Scientist: The target is a DUF1476 domain-containing protein from Methylobacteriaceae: MAYIDLNEMTRPEAVLADYDTRHGVTARRNMLVGLWAAECLGLSGVEAEDYAWSVHFADLQHPGVDDVVAKIAADFSTRGVAMKERSIREQLRELERRAELQIAAGLHRF

The starting nanobody, numbered sequentially along its chain, is: EVQLVESGGRLVRTGGSLRLSCAASGRTFSILWVGWFRQAPGKEREVVAAINRDSGYTWHADFVKGRFTISRDNAKNTVYLQMNSLKPEDTAVYYCAAVDGSDEGFRWGYWGQGTQVTVSS

In silico complex, binder last:
Amino acid sequence: MAYIDLNEMTRPEAVLADYDTRHGVTARRNMLVGLWAAECLGLSGVEAEDYAWSVHFADLQHPGVDDVVAKIAADFSTRGVAMKERSIREQLRELERRAELQIAAGLHRF
Amino acid sequence: EVQLVESGGRLVRTGGSLRLSCAASGRTFSILWVGWFRQAPGKEREVVAAINRDSGYTWHADFVKGRFTISRDNAKNTVYLQMNSLKPEDTAVYYCAAVDGSDEGFRWGYWGQGTQVTVSS
């Protein structure tokens, strides 16, 4: 039996996979949809990036996309952006497809 | 390289308070985000809170809002988790982790070894 490194045994490997936008479709999709939503909200630069991360963190709380859609919809409502929940869901599906293609192409940037 | 060391975990009673620290060393200027995660026995790891090192933007999970507060002291390369109104379900090993801003990927690539928090009734 090969030696087992205790640090490797306690390392949360599933977390690394879930948060890696170079190889994780969900993480990449969340950043893409977050940046799209930030643009709709009139955010740019650091503010847009921070917003996109907040979308990704919202997704981490529960399985499925409902937390992401609910957060974006609430933020749009607060800032007066007219966007139906259905349209947010459609955008999220399109950006998931884009995330898949970008990962397959080896793209790291957004 | 970045190294992260958690401290401050101990046994506390329900309703008590505790502050965890995450000290970073190495190439700390490249850190973009620091987050606190926790894992209870037999449960999946979950994100607790996160802070952007430069902007100071904070995010807290719904299950800790109003009770836990993440903060930073960049001069000391240290991130804190102030934990108030502790409940038995907060019992877990707490980990800090960091995202390296020079890594174009969205990846928590650096992890501490964890600190045990136990909340007794």

Colleague: All the structures and binding effects we discuss are computed, not measured.

Scientist: What does Trp59Gly/Arg107Glu do in the binder?

Colleague: Trp59 in CDR2 rests against target Ser54, Phe57 and Gln61, while Arg107 in CDR3 touches target Asp20, near the like-charged Arg22. The pair is predicted to destabilize the complex severely. No reliable binding geometry emerges. Losing the large ring is a plausible cause, but the two effects can't be separated.

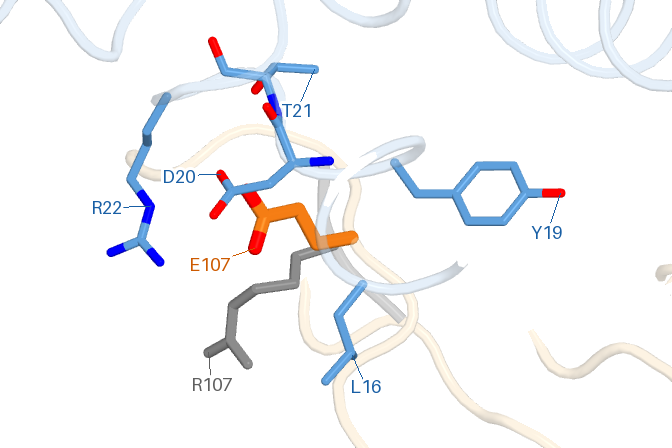
Arg107Glu is overlaid on the earlier pose near target Asp20 and Arg22, with the old side chain gray, the new one orange and target residues blue. Here and below, any dashes link polar atoms that lie close in one sampled model; some don't hold up in repeat predictions, and the text doesn't count them.

Scientist: What about Ser55Tyr?

Colleague: Ser55 in CDR2 hydrogen-bonds to target Asp50. Tyrosine is predicted to be strongly destabilizing, and the binder's placement becomes uncertain. It also has a hydroxyl, but probably holds it too far out to replace serine's.

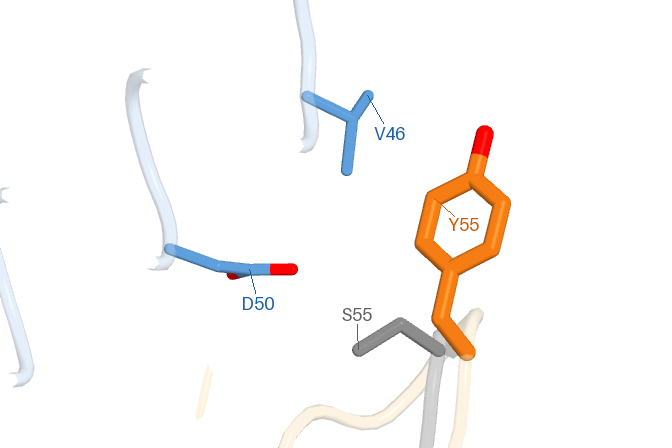
Ser55Tyr is shown with target Val46 and Asp50.

Scientist: And Glu104Leu in CDR3?

Colleague: Glu104 touches target His108 and forms a salt bridge with the neighboring Arg109. Predicted stability stays about the same. Leucine still touches target Arg109 but cannot pair with its charge, so the bridge seems dispensable. The starting sequence remains the best design so far.

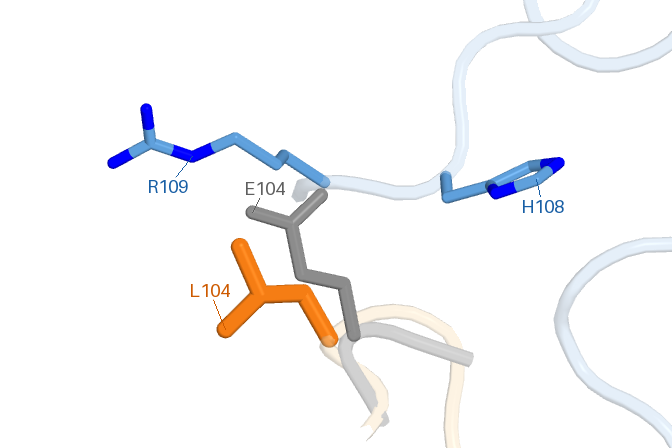
Glu104Leu appears beside target His108 and Arg109.

Scientist: How does Val99Gln/Trp108Ile fare?

Colleague: Both CDR3 residues meet target aromatics: Val99 contacts Trp53, and Trp108 contacts Tyr19 and Phe57. The variant is predicted to leave stability essentially unchanged, and it isn't kept. Gln99 still meets target Trp53, while Ile108 keeps Tyr19 and trades Phe57 for Leu16. Elsewhere, binder Trp33 gains target Asp50, and binder Asp103 loses its salt bridge to target Arg22. The gains and losses may cancel.

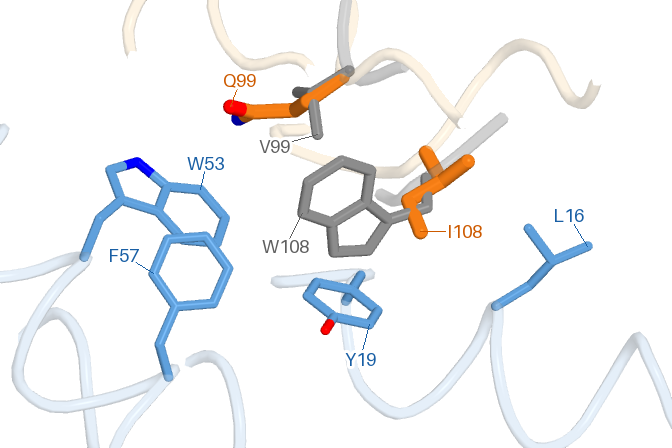
Val99Gln/Trp108Ile is shown among target Leu16, Tyr19, Trp53 and Phe57.

Scientist: What happens with Ala50Leu/Tyr57Asn?

Colleague: In the binder's CDR2, Ala50 sits against target Phe57, and Tyr57 lies along target Asp50 and Ser54. Together the mutations are predicted to destabilize the complex. The new contacts are uncertain. Leucine may crowd a tight spot, asparagine may cover too little surface, or both.

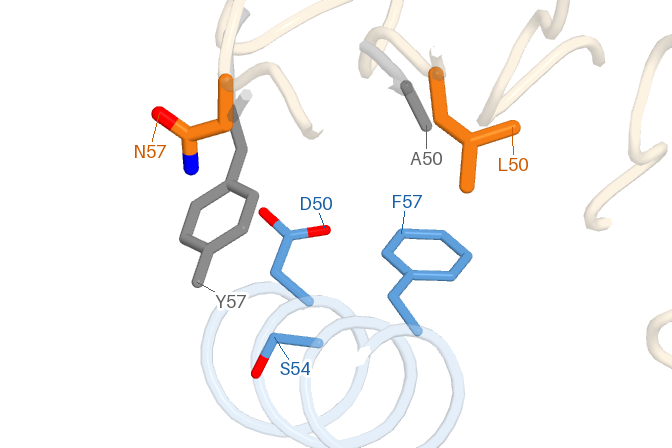
Ala50Leu/Tyr57Asn is drawn with target Asp50, Ser54 and Phe57.

Scientist: And Asn52Tyr/Ser55His?

Colleague: Both original CDR2 residues hydrogen-bond to target Asp50. A large destabilization is predicted, with no dependable model of the complex. Short polar side chains probably fit around that carboxylate better than rings do.

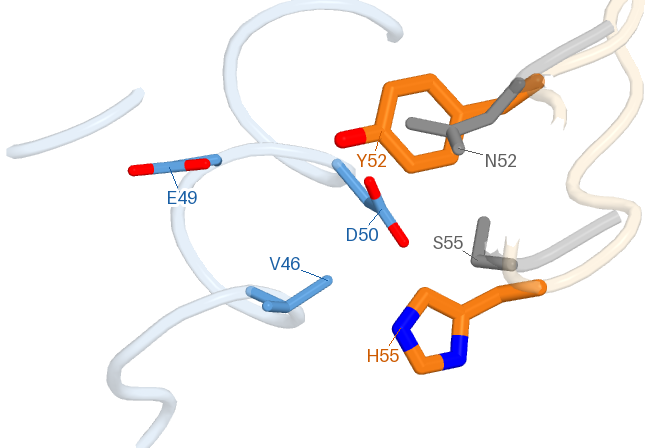
Asn52Tyr/Ser55His appears with target Val46, Glu49 and Asp50.

Scientist: What does Trp33Glu do in CDR1?

Colleague: Trp33 lies against target Trp53 and Phe57. Glutamate is predicted to destabilize the complex greatly. The binder can't be placed with confidence, but the mutation likely removes aromatic packing and brings a negative charge near target Asp50.

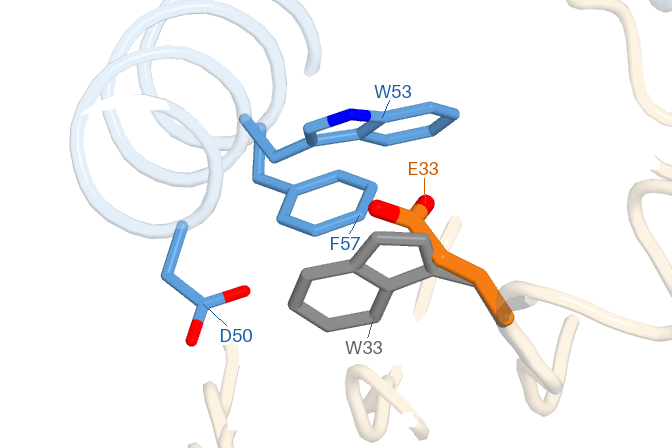
Trp33Glu is overlaid on the earlier pose beside target Asp50, Trp53 and Phe57.

Scientist: How about Glu104Asp/Arg107Gln?

Colleague: Glu104 pairs with target Arg109, and Arg107 touches target Asp20 close to the positive Arg22. The prediction shows no appreciable change in stability. Asp104 preserves the salt bridge, while Gln107 keeps target Asp20 and hydrogen-bonds to Arg22. The tidier electrostatics bring no evident benefit, so the start is still the best design so far.

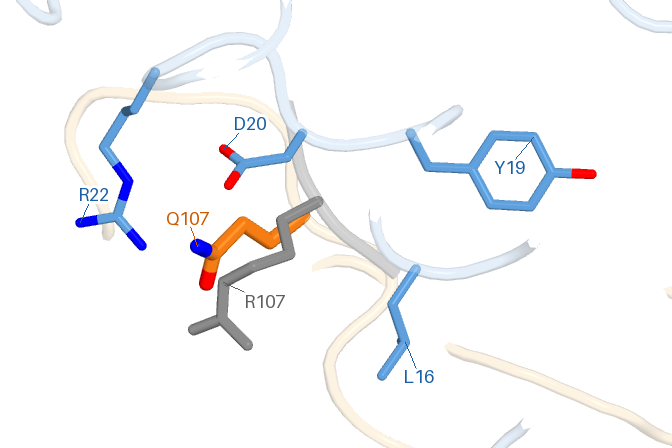
Arg107Gln is shown near target Asp20 and Arg22.

Scientist: What about Trp59Tyr?

Colleague: Trp59 spans target Ser54, Phe57 and Gln61. Tyrosine is predicted to destabilize the complex, leaving its arrangement unclear. A single ring may not cover this stretch of helix as well as tryptophan's two.

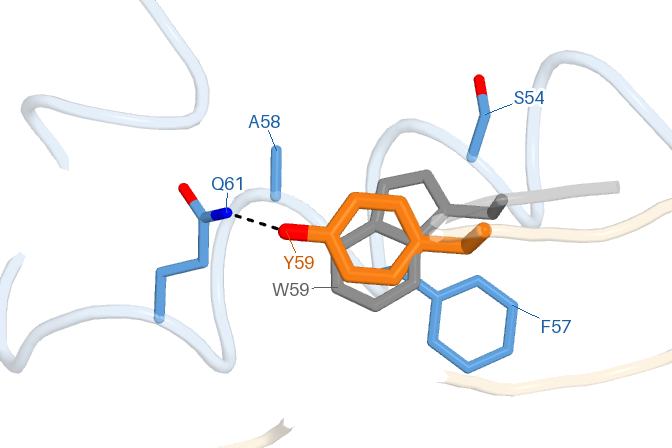
Trp59Tyr is drawn with target Ser54, Phe57, Ala58 and Gln61.

Scientist: And Gly101Lys/Trp108Phe?

Colleague: In CDR3, Gly101 has no consistent target contact, while Trp108 meets target Tyr19 and Phe57. This variant is predicted to stabilize the complex and becomes the best design so far. Phe108 touches target Tyr19, Trp53 and Phe57, with a backbone-to-backbone hydrogen bond to Tyr19, and Lys101 grazes target Glu49. Binder Val47 and Phe106 gain target Tyr19 and Glu49 respectively, though binder Asp103 loses its salt bridge. The smaller ring may nest better among the aromatics, and lysine may suit the acidic surface nearby, but neither mutation can take sole credit.

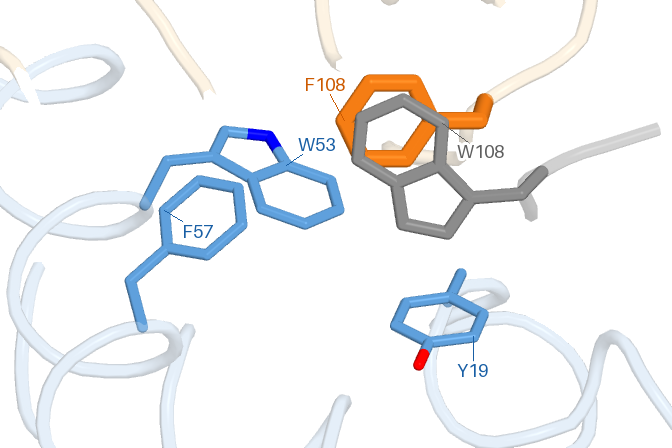
Trp108Phe is shown among target Tyr19, Trp53 and Phe57.

Scientist: On that background, what does Leu32Gln do?

Colleague: Leu32 in CDR1 now only brushes target Val46, Glu49 and Asp50. Glutamine is predicted to stabilize the complex further, so it is carried forward. It makes just a glancing contact with target Glu49. Binder Trp33 gains packing against target Asp50, as does binder Trp59 against target Ser54, while binder Val47 loses target Tyr19. A polar side chain plausibly suits this acidic edge better.

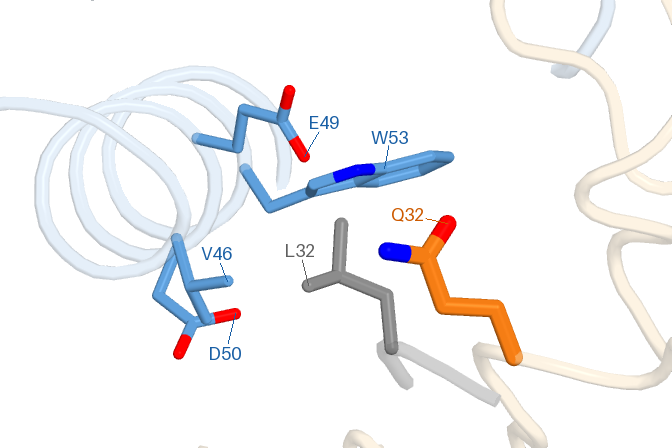
Leu32Gln appears with target Val46, Glu49, Asp50 and Trp53.

Scientist: What happens with Trp59Thr?

Colleague: Trp59 still covers target Ser54, Phe57 and Gln61. The predicted destabilization is large. Of those partners, threonine retains only Phe57, presumably because it is too short to reach the others.

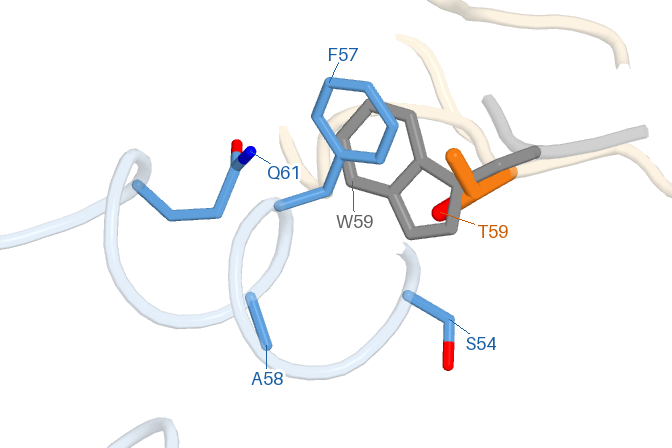
Trp59Thr is shown beside target Ser54, Phe57, Ala58 and Gln61.

Scientist: And Val99Ile?

Colleague: Val99 rests on target Trp53. Isoleucine is predicted to stabilize the complex and joins the best design so far. It keeps the same partner, and its extra carbon may fill the space more snugly. Meanwhile binder Trp59 gains target Ala58, and binder Phe106 loses a backbone hydrogen bond to target Thr21.

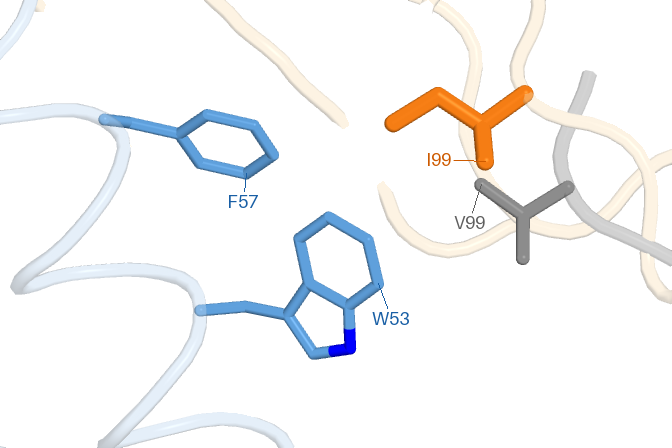
Val99Ile is drawn with target Trp53 and Phe57.

Scientist: How does Trp59Met fare?

Colleague: Trp59 now contacts target Ser54, Phe57, Ala58 and Gln61. Methionine is predicted to destabilize the complex sharply. The binder shifts, leaving Met59 against target Trp53, Ser54 and Phe57, and binder Val47 gains target Phe57 as binder Trp33 loses it. A flexible hydrophobic chain apparently can't replace the broad, rigid ring.

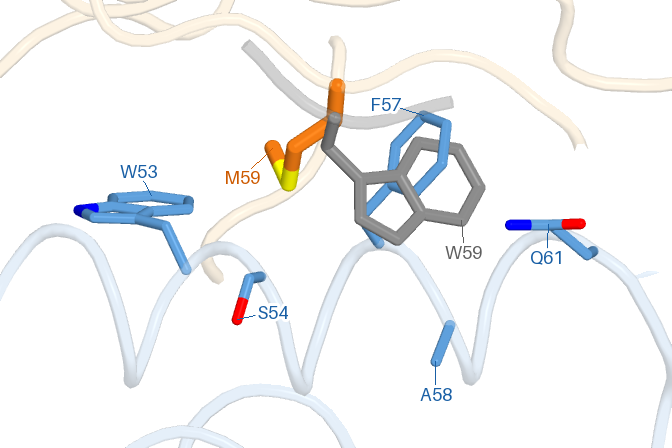
Trp59Met appears with target Trp53, Ser54, Phe57, Ala58 and Gln61.

Scientist: What about Lys101Leu?

Colleague: Lys101 has no persistent target contact in the best design so far. The mutation is predicted to be strongly destabilizing. Leucine has no such contact either, so contacts don't explain the result. Longer-range attraction or the shape of CDR3 might be involved.

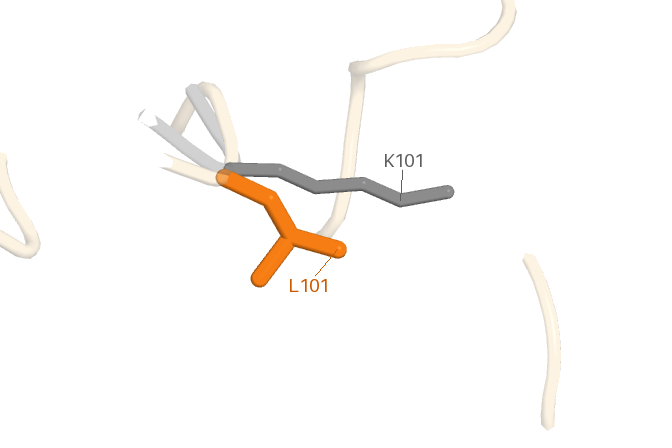
Lys101Leu is shown with no target residue close enough to draw.

Scientist: And Asp103Trp?

Colleague: Asp103 in CDR3 now just skims target Arg22. Tryptophan is predicted neither to stabilize nor to destabilize the complex noticeably, and it isn't kept. It finds no lasting partner, and binder Trp111 loses contact with target Leu16. A large ring probably adds little without a surface to lie against.

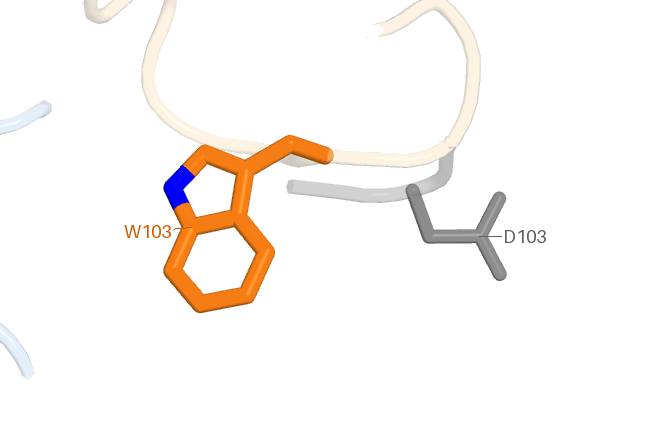
Asp103Trp is shown with the old binder overlaid on the new pose and no target residue close enough to draw.

Scientist: What does Tyr57Val do?

Colleague: Binder Tyr57 lies along target Asp50 and Ser54. Valine is predicted to destabilize the complex substantially. It scarcely reaches target Asp50 and loses Ser54, suggesting that this position needs the ring's reach.

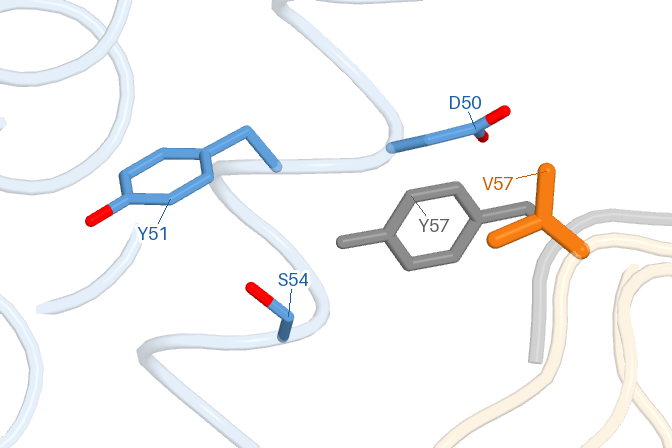
Tyr57Val is drawn beside target Asp50, Tyr51 and Ser54.

Scientist: How about Gln32Phe?

Colleague: Gln32 lightly touches target Trp53 at this stage. Severe destabilization is predicted. Phenylalanine presses against target Glu49, Asp50 and Trp53, and the binder moves. Binder Trp33 swaps packing against target Asp50 for a hydrogen bond and gains target Ser54, while binder Asp62 adds packing against target Gln61. However, binder Ser55 loses its hydrogen bond to target Asp50, and binder Trp59 loses target Ser54. The ring seems to gain its contacts by displacing CDR2.

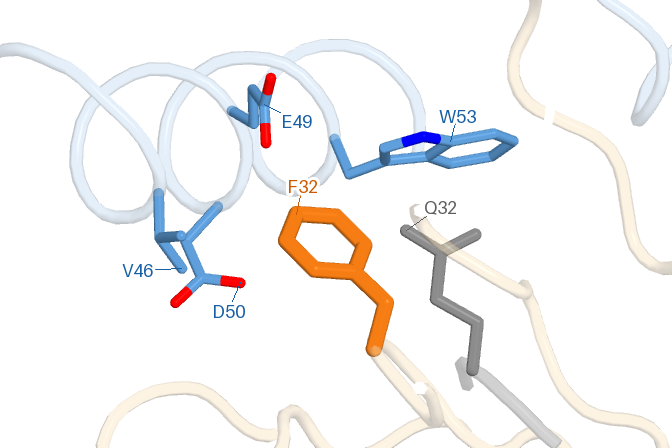
Gln32Phe appears with target Val46, Glu49, Asp50 and Trp53.

Scientist: Which design is best overall?

Colleague: The one carrying Leu32Gln/Val99Ile/Gly101Lys/Trp108Phe. Together these mutations are predicted to stabilize the complex greatly relative to the start, and the interface is modelled with confidence. Its sequence is: EVQLVESGGRLVRTGGSLRLSCAASGRTFSIQWVGWFRQAPGKEREVVAAINRDSGYTWHADFVKGRFTISRDNAKNTVYLQMNSLKPEDTAVYYCAAIDKSDEGFRFGYWGQGTQVTVSS

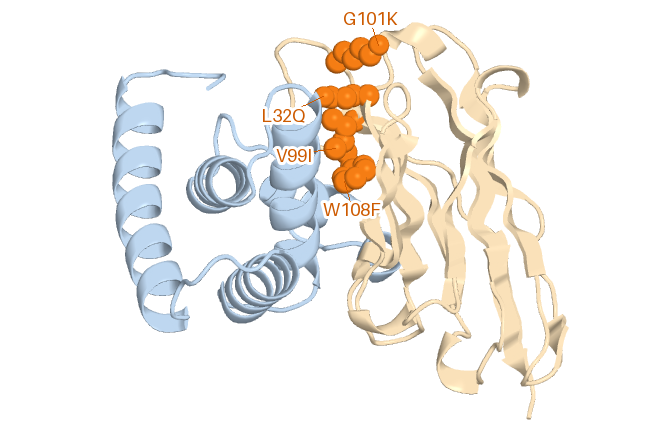
The whole final complex shows the target in pale blue and the binder in pale orange, with side chains that differ from the start as orange spheres.

Scientist: So what does this target want from a binder?

Colleague: The predictions favor hydrophobic cover for target Tyr19, Trp53 and Phe57, supplied by binder Trp33, Trp59, Ile99 and Phe108. Tryptophan beats every alternative tried at binder position 59. Binder Phe106 and framework Phe37 also touch this aromatic patch, though no variant tests them.

Around target Asp50, they favor the binder's short hydrogen-bonding Asn52 and Ser55, with the Tyr57 ring alongside. They also prefer glutamine to leucine or phenylalanine at binder position 32, and lysine to leucine at 101, despite its lack of a steady partner. Binder positions 103 and 104 tolerate the changes tried, so their salt bridges appear to matter little.

The things to avoid, by these predictions, are shrinking binder Tyr57 or Trp59, making position 33 acidic, and putting bulky rings at 32 or in place of the small polar pair that holds target Asp50.